# Designing a minibinder against Yersinia alpha-related fimbriae minor subunit 1

Target sequence, possibly one domain of the protein: MMKKTLLSIMTMAVLASSTVAHSAVEEVSIPVEADVLPVVGIVDVTTGLPLTQVTKLVKDPASLEHAVTMGVVLLTNGHQKADVKIKNPLVLANATMGEELITKDITLAGKALTTQNTEFDAGDINIPQELTIVVEEMAGGAKVGTYTGNLELTVESKP

Starting binder, 75 residues: GSVTIEVFPDGRVRVRFDDEPEWLVFEPDPKRPNVLPPEVSPRGDRVFASFFRGNVWVIVEDPDGQFRLFRQPAN

Structure prediction before any mutation:
């Protein structure tokens, strides 16, 4: 289990590359890859990779809210601060029924994210933080179905 | 490169790179006990340590600005 997981983590890329490039006695083909982490950006704390996987929000049984909290790292190379903004407003839509869920709150490290820059300081960057997304069904509840959207963030480092 | 991480009961963390003999020691900040002030390695890496969701996390930024992430259970 752990050895299989370690092979999927790119910290092993250096070892794999030296083996494939220099074998001359018996031909062995080993797939190799390398992950280049962003020098500025936001990554999933669990994988160390950019946030590209589908994340499902969970319904609060006592309210009209759906929410998720993810562990992320806000990476800023060589700098002490970062600005983060939502590139486009988040819309969770059911294209079949023509309905949307109302975005209620998006926070990173406890600070609200909007389409304007939110500043993150040395105490917030390069360590795990929580990214929380809360949406709400309209009054009376949303129609049954799947609601999807993309959270698009812009991350910019600052001195 | 790999690292060795040791967590102490008082909240201190120490980190040693496999190719270096010296330990970097991180002291907890009473105002933010889950985030330890960053340190700089002998070769110029910026090293960040924190406790998050039951793990200790060590994030290393090398002088070229490339990041590596390491984690282990805090206990």
């Amino acid at each position: 289990m752990m050895k299989k997981t370690l092979l999927s983590i790119m910290t092993m890329a250096v070892l794999a590359s030296s083996t494939v490039a220099h074998s001359a006695v018996e031909e062995v083909s080993i797939p190799v890859e390398a992950d280049v982490l962003p020098v500025v950006g936001i990554v999933d704390v669990t994988t160390g990779l950019p946030l590209t996987q589908v994340t499902k929000l969970v319904k609060d049984p006592a309210s009209l809210e759906h929410a998720v909290t993810m562990g992320v790292v806000l990476l800023t190379n060589g700098h002490q601060k970062a600005d983060v903004k939502i590139k486009n407003p988040l819309v969770l839509a059911n294209a079949t029924m023509g309905e949307e869920l109302i975005t209620k709150d998006i926070t990173l490290a406890g600070k609200a994210l909007t389409t304007q820059n939110t500043e993150f300081d040395a105490g917030d960057i390069n360590i795990p933080q929580e990214l929380t997304i809360v949406v709400e069904e309209m009054a009376g509840g949303a129609k049954v179905g799947t609601y999807t959207g993309n959270l698009e963030l812009t991350v910019e480092s600052k001195p | 490169g790999s690292v060795t991480i040791e967590v102490f009961p008082d909240g201190r963390v120490r980190v040693r790179f496999d190719d270096e003999p010296e330990w970097l020691v991180f002291e907890p900040d009473p105002k933010r006990p889950n985030v330890l002030p960053p340190e700089v390695s002998p070769r110029g890496d910026r090293v960040f340590a924190s406790f998050f969701r039951g793990n200790v996390w060590v994030i290393v930024e090398d002088p070229d600005g490339q990041f590596r992430l390491f984690r282990q259970p805090a206990n």

The site on this fimbrial subunit combines nonpolar residues, including Val45, Val73, Leu75, Ile127 and Pro128, with a polar loop at Asn77 to His79 and the acidic Glu130. The binder meets it mainly through strands 5, 6 and 7. All structures and binding effects here are computed, and none is measured. Each mutant is made from, and compared with, the best design so far.

## The polar loop and the binder's sheet

Q: Should I worry about what p.Gly65Thr does to binding, or not?

A: Yes, binding is predicted to worsen. Binder Gly65, in strand 7, only grazes target Asn77, and the mutant cannot be placed reliably. The position may need glycine's small size or backbone freedom.

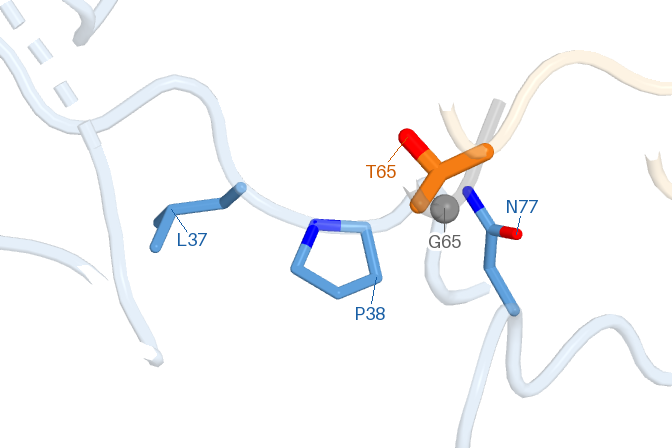
The p.Gly65Thr mutation near target Leu37, Pro38 and Asn77, with the old residue gray, the new one orange and target residues blue. Throughout, dashed lines are the polar contacts of just the one model drawn; the description keeps to bonds found in a majority of the models.

Q: Does p.Ser50Lys + p.Phe52Leu + p.Ile59Met help or harm binding?

A: It is predicted to harm it. Originally, binder Ser50 rests on target Ile127, binder Phe52 on target Gly71 and Pro128 to Glu130, and binder Ile59 on target Val73. The mutant has no dependable modelled position, and no single mutation can be blamed.

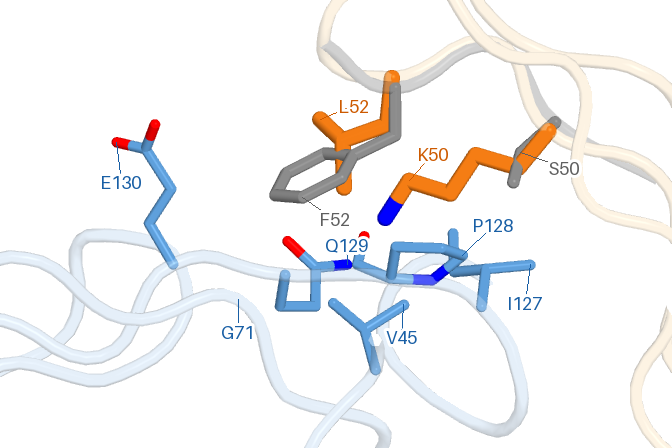
The p.Ser50Lys + p.Phe52Leu mutations overlaid on the earlier pose, near target Gly71 and Ile127 to Glu130.

Q: Is p.Arg46Val expected to improve, impair or maintain binding?

A: It is expected to impair it severely. Binder Arg46, in strand 5, hydrogen-bonds to the backbone of target Thr76 and His79 and lies against Gly78. Valine yields no convincing complex, perhaps because it is too short to reach this loop.

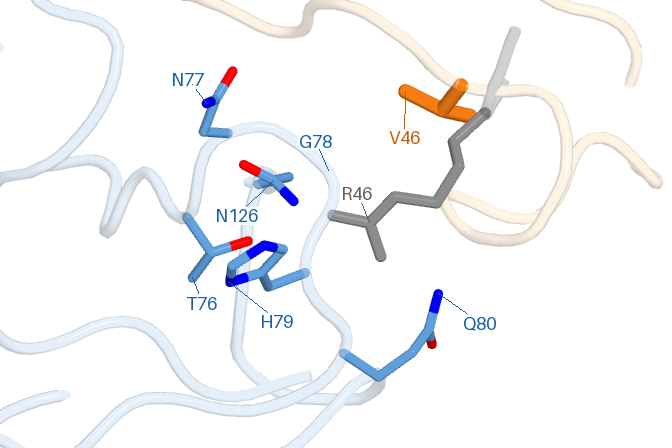
The p.Arg46Val mutation near target Thr76 to Gln80 and Asn126.

Q: What is the predicted binding consequence of p.Arg46Phe?

A: Negligible. The ring leans on target His79 in place of arginine's hydrogen bonds. The binder shifts and gains contacts that may compensate, including a salt bridge from its Arg32 to target Asp124. The starting design remains the best design so far.

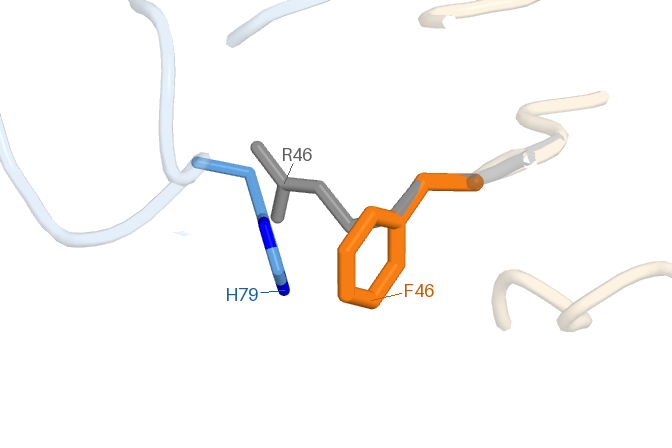
The p.Arg46Phe mutation beside target His79, with the old binder overlaid on the new pose.

## The nonpolar patch and its borders

Q: What does p.Trp57Tyr do to binding?

A: It enhances predicted binding and is kept. Either ring, in strand 6, packs against target Val45 and Pro128, but the binder moves. Its Arg71 now hydrogen-bonds to the backbone of target Val45 and touches target Thr46, while binder Arg46 loses both backbone bonds. The smaller ring may let the sheet settle differently.

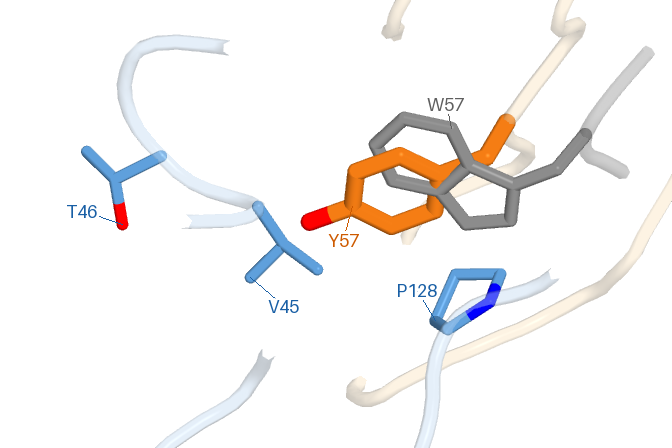
The p.Trp57Tyr mutation near target Val45, Thr46 and Pro128.

Q: Is p.Arg16Gln + p.Phe52Pro + p.Leu69Met a cause for concern, or not?

A: Yes, binding is predicted to worsen greatly, and no reliable complex emerges. Beforehand, binder Arg16 has no lasting target contact, and binder Leu69 only brushes target Val45, Gly48 and Val73. Proline removes the ring covering target Pro128 and may distort strand 5, though its effect is not isolated.

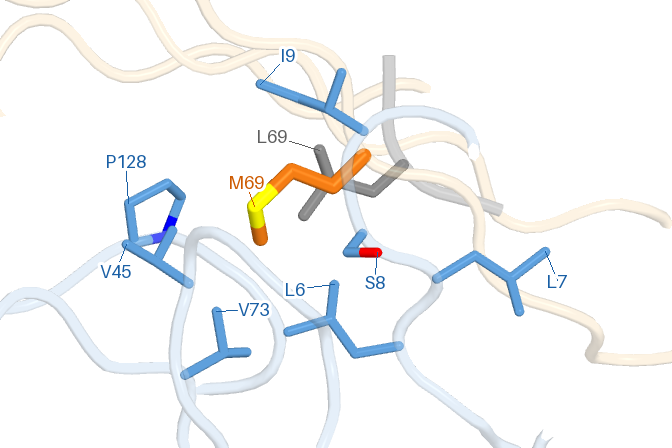
The p.Leu69Met mutation near target Leu6 to Ile9, Val45, Val73 and Pro128.

Q: Plainly put, does p.Phe48Asp help or harm binding?

A: It helps in the model and is carried forward. This strand 5 position trades packing on target Asn126 for a hydrogen bond to target His79. As the binder shifts, its Glu61 hydrogen-bonds to target Asn77 and its Arg46 settles against target Gly78. A small carboxylate seems to suit the polar loop better than a nonpolar ring.

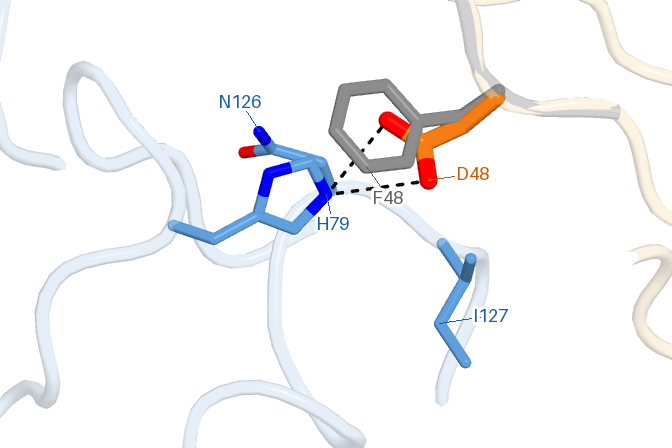
The p.Phe48Asp mutation near target His79, Asn126 and Ile127, with the old binder overlaid on the new pose.

Q: Is p.Asp48Ile + p.Leu69Lys + p.Phe70Asn likely to improve, impair or maintain binding?

A: It is predicted to impair it badly, leaving the binder's placement uncertain. Isoleucine cannot keep the hydrogen bond to target His79, and lysine puts a charge where leucine lies against target Gly48. Binder Phe70 makes no stable target contact but could matter for folding. These possible causes cannot be separated.

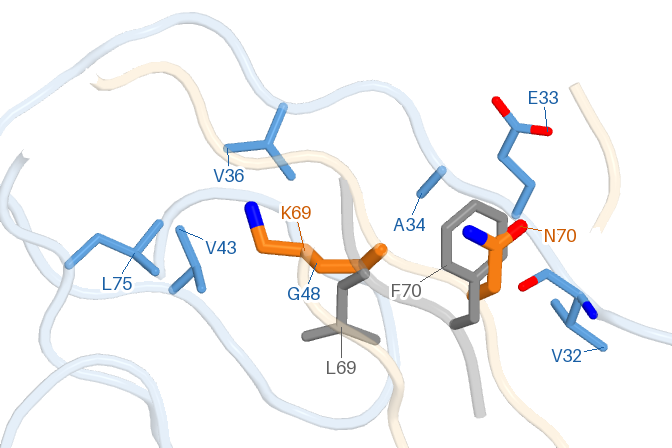
The p.Leu69Lys + p.Phe70Asn mutations overlaid on the earlier pose, near target residues including Val43, Gly48 and Leu75.

Q: Which verdict describes the predicted effect of p.Phe52Tyr + p.Asn55Asp + p.Leu69Phe?

A: Improvement. In a shifted pose, binder Tyr52 keeps most of the old packing, reaches target Val45 and hydrogen-bonds to target Glu130. Binder Phe69 extends beyond target Gly48 to Val43, Val73 and Leu75, a good match for a broad nonpolar ring. Binder position 55 has no lasting contact before or after. All three mutations are kept, and none can be credited alone.

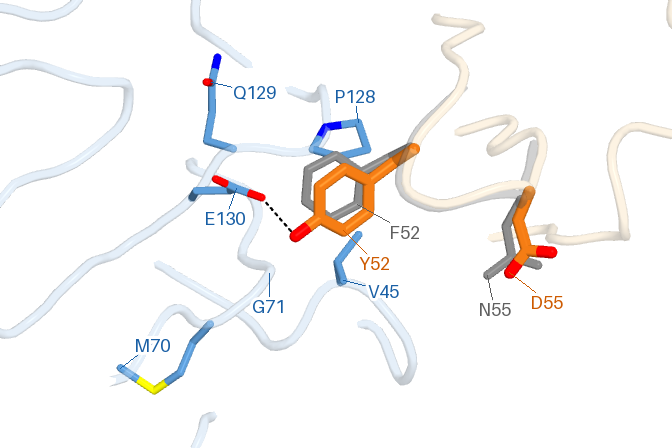
The p.Phe52Tyr + p.Asn55Asp mutations near target Val45, Gly71, Pro128 and Glu130.

## The edges of the interface

Q: How does p.Arg46Leu affect binding?

A: It sharply impairs predicted binding. Binder Arg46 now simply rests on target Gly78, yet with leucine the complex cannot be modelled with confidence. Since phenylalanine is tolerated earlier and valine is not, a flat group with some reach may fit here better than a branched aliphatic one.

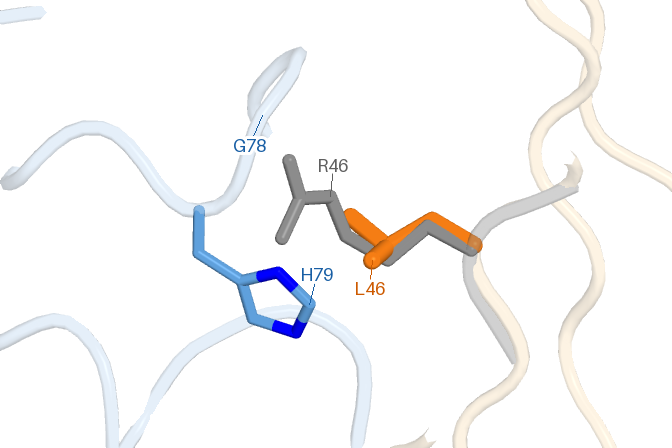
The p.Arg46Leu mutation overlaid on the earlier pose, beside target Gly78 and His79.

Q: Should I worry about p.Asp64Ser + p.Arg71His, or not?

A: No, the pair is predicted to enhance binding, and both are kept. In strand 7, binder Arg71 by now only skims target Thr46, whereas histidine packs against it and hydrogen-bonds to its backbone. Binder loop position 64 loses a faint contact with target Val36. The compact ring may fit more closely, but its contribution is not isolated.

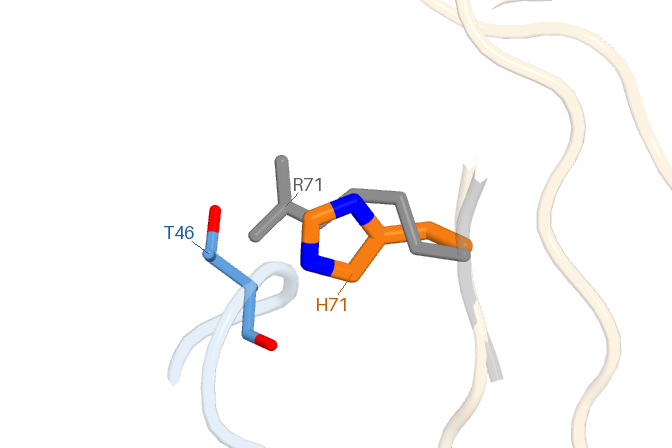
The p.Arg71His mutation beside target Thr46.

Q: In this updated design, does p.Arg46Leu help or harm?

A: It again does great harm to predicted binding. Arginine still lies against target Gly78, and leucine again leaves the binder without a reliable placement. The latest mutations do not make up for it.

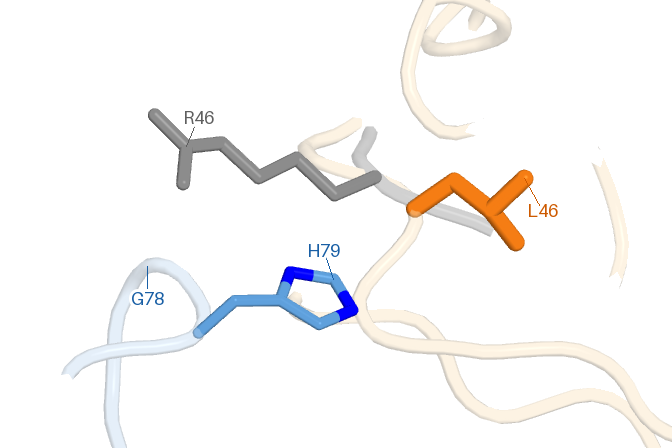
The p.Arg46Leu mutation near target Gly78 and His79, superimposed on the earlier pose.

Q: Would you expect p.Pro42Asp to improve, impair or maintain binding?

A: It is expected to roughly maintain it. Neither residue in this binder loop holds a contact with the target, which probably explains the tolerance. Proline stays.

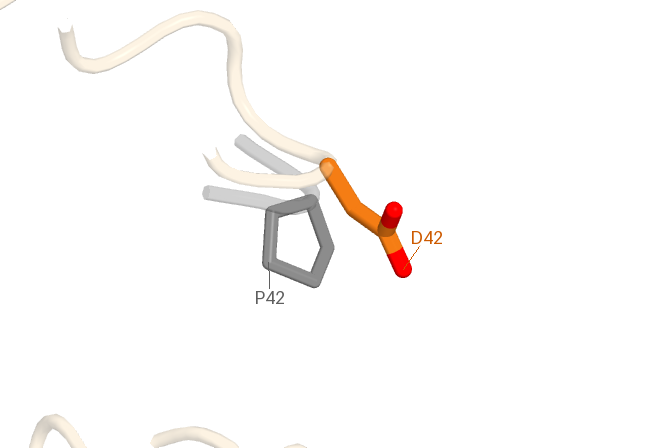
The p.Pro42Asp mutation, with no target residue close enough to draw.

## Target Gly123 to Glu130

Q: What is the predicted consequence of p.Tyr52His?

A: Decline. Histidine retains packing on target Pro128 but gives up target Val45, Gly71 and Glu130, including the hydrogen bond. Binder His71 also loses its bond to target Thr46. The smaller, more polar ring apparently cannot span this patch.

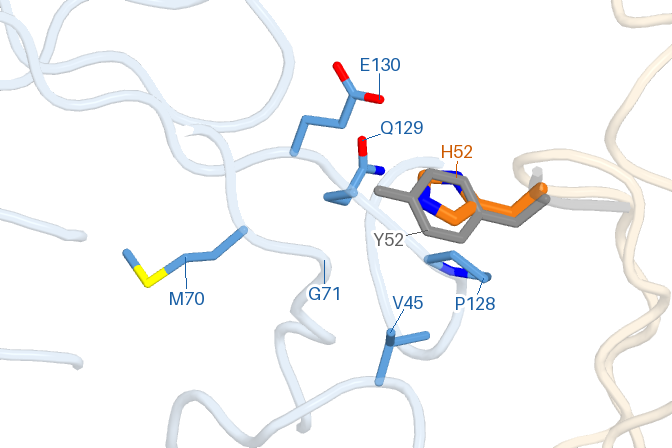
The p.Tyr52His mutation near target Val45, Gly71, Pro128 and Glu130.

Q: What does p.Arg32Gln + p.Arg46Leu do to binding?

A: It greatly weakens predicted binding. Beforehand, binder Arg32 hydrogen-bonds from a loop to the backbone of target Gly123, and binder Arg46 touches target Gly78. The mutant gives no trustworthy pose. Leucine alone causes a large drop, so this says little about glutamine.

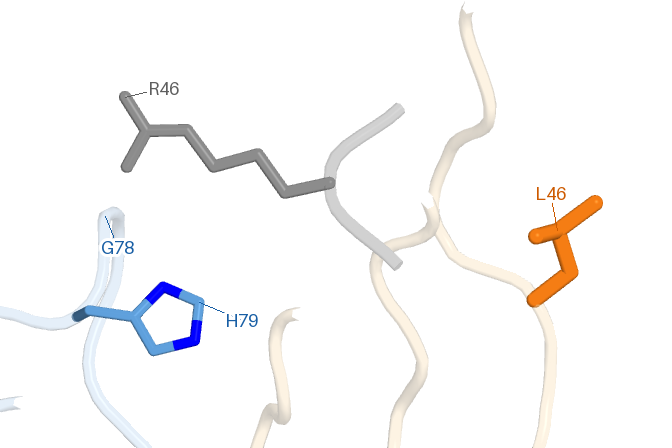
The p.Arg46Leu mutation laid over the earlier pose, with target Gly78 and His79.

Q: Is there reason to worry about p.Asp48Phe + p.Tyr52Trp, or not?

A: Yes, predicted binding is far worse. Binder Phe48 returns to target Asn126 and binder Trp52 packs against the same residues as tyrosine, but these positions lose their hydrogen bonds to target His79 and Glu130. Binder Glu61 also loses its bond to target Asn77. These losses may outweigh the backbone bonds that binder Arg46 regains, though tryptophan's own share is unknown.

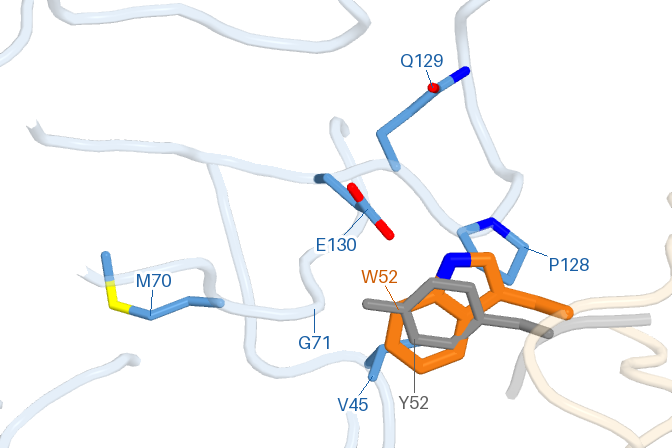
The p.Tyr52Trp mutation near target Val45, Gly71, Pro128 and Glu130.

Q: Does p.Arg32Met help or harm binding?

A: It harms it in the model. Methionine's side chain cannot donate arginine's hydrogen bond to the backbone of target Gly123 and finds no steady contact instead, which suggests that this bond is useful.

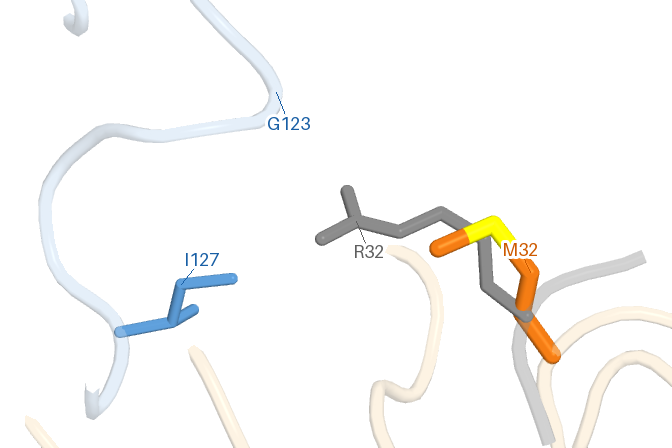
The p.Arg32Met mutation near target Gly123 and Ile127.

## The binder's periphery and the polar loop

Q: Is p.Gly1Asp likely to improve, impair or maintain binding?

A: Predicted binding stays about the same. The binder's first residue has no persistent target contact as either glycine or aspartate, and the mutation is not adopted.

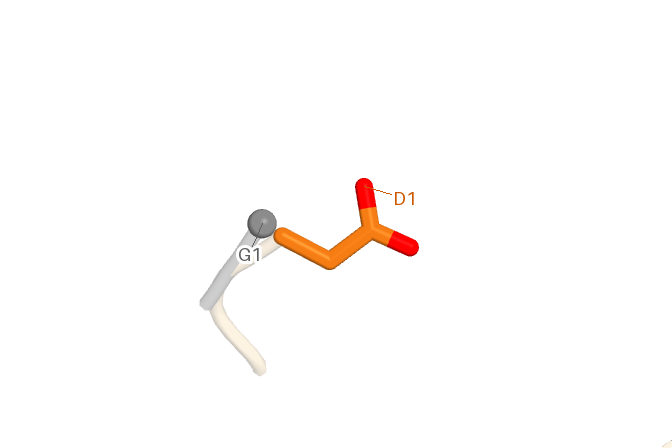
The p.Gly1Asp mutation, with no target residue near enough to show.

Q: Which word sums up predicted binding after p.Gly1Asp + p.Arg46Leu + p.Arg68Tyr?

A: Collapse. The mutant fares far worse and cannot be placed reliably. Of the three original binder residues, only Arg46 steadily touches the target, at Gly78. Its replacement by leucine is probably enough to explain the drop, while the effect of tyrosine remains unknown.

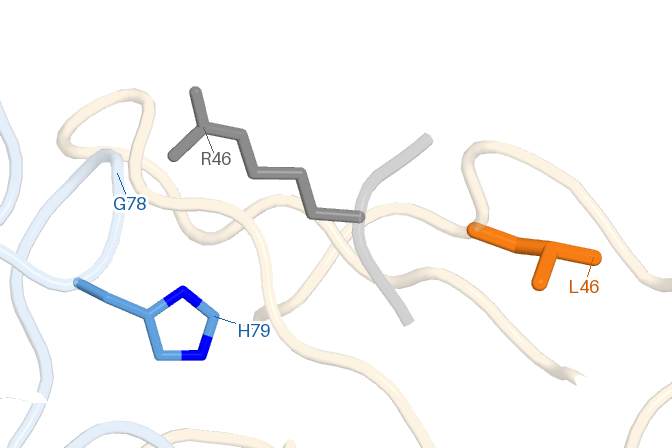
The p.Arg46Leu mutation beside target Gly78 and His79, shown on the earlier pose.

## The whole interface

The best design overall carries p.Phe48Asp + p.Phe52Tyr + p.Asn55Asp + p.Trp57Tyr + p.Asp64Ser + p.Leu69Phe + p.Arg71His. Its predicted binding is far better than that of the start, and its interface is modelled with confidence.

Final sequence: GSVTIEVFPDGRVRVRFDDEPEWLVFEPDPKRPNVLPPEVSPRGDRVDASFYRGDVYVIVEDPSGQFRFFHQPAN

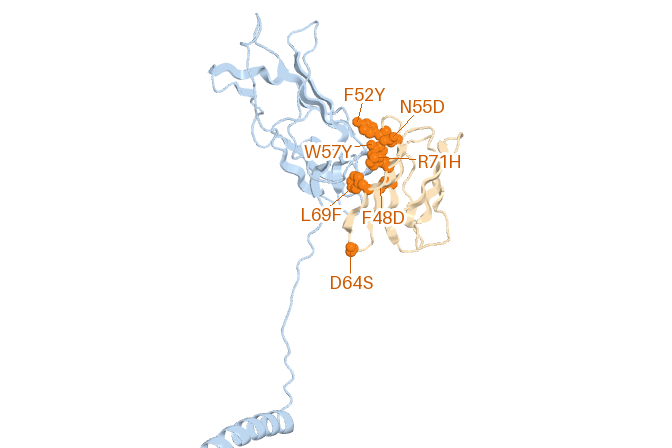
The final complex, with the target pale blue, the binder pale orange and side chains that differ from the start as orange spheres.

The predictions favor an aromatic core. Binder Tyr52 and Tyr57 cover target Val45 and Pro128, with the former also hydrogen-bonding to target Glu130. Binder Ile59, Phe67 and Phe69 cover the surface around target Val73 and Leu75, and binder Val35 meets target Ile127.

Around that core they favor polar partners: binder Asp48 for target His79, binder Arg32 for target Gly123 and binder Arg46 against target Gly78. The model also pairs binder Arg53, Glu61 and His71 with target Glu130, Asn77 and Thr46, respectively, though none of these is tested alone.

In the binder, the predictions argue against valine or leucine at 46, histidine at 52, methionine at 32 and threonine in place of Gly65. Bigger rings are not automatically better, since smaller replacements at both 48 and 57 improve predicted binding.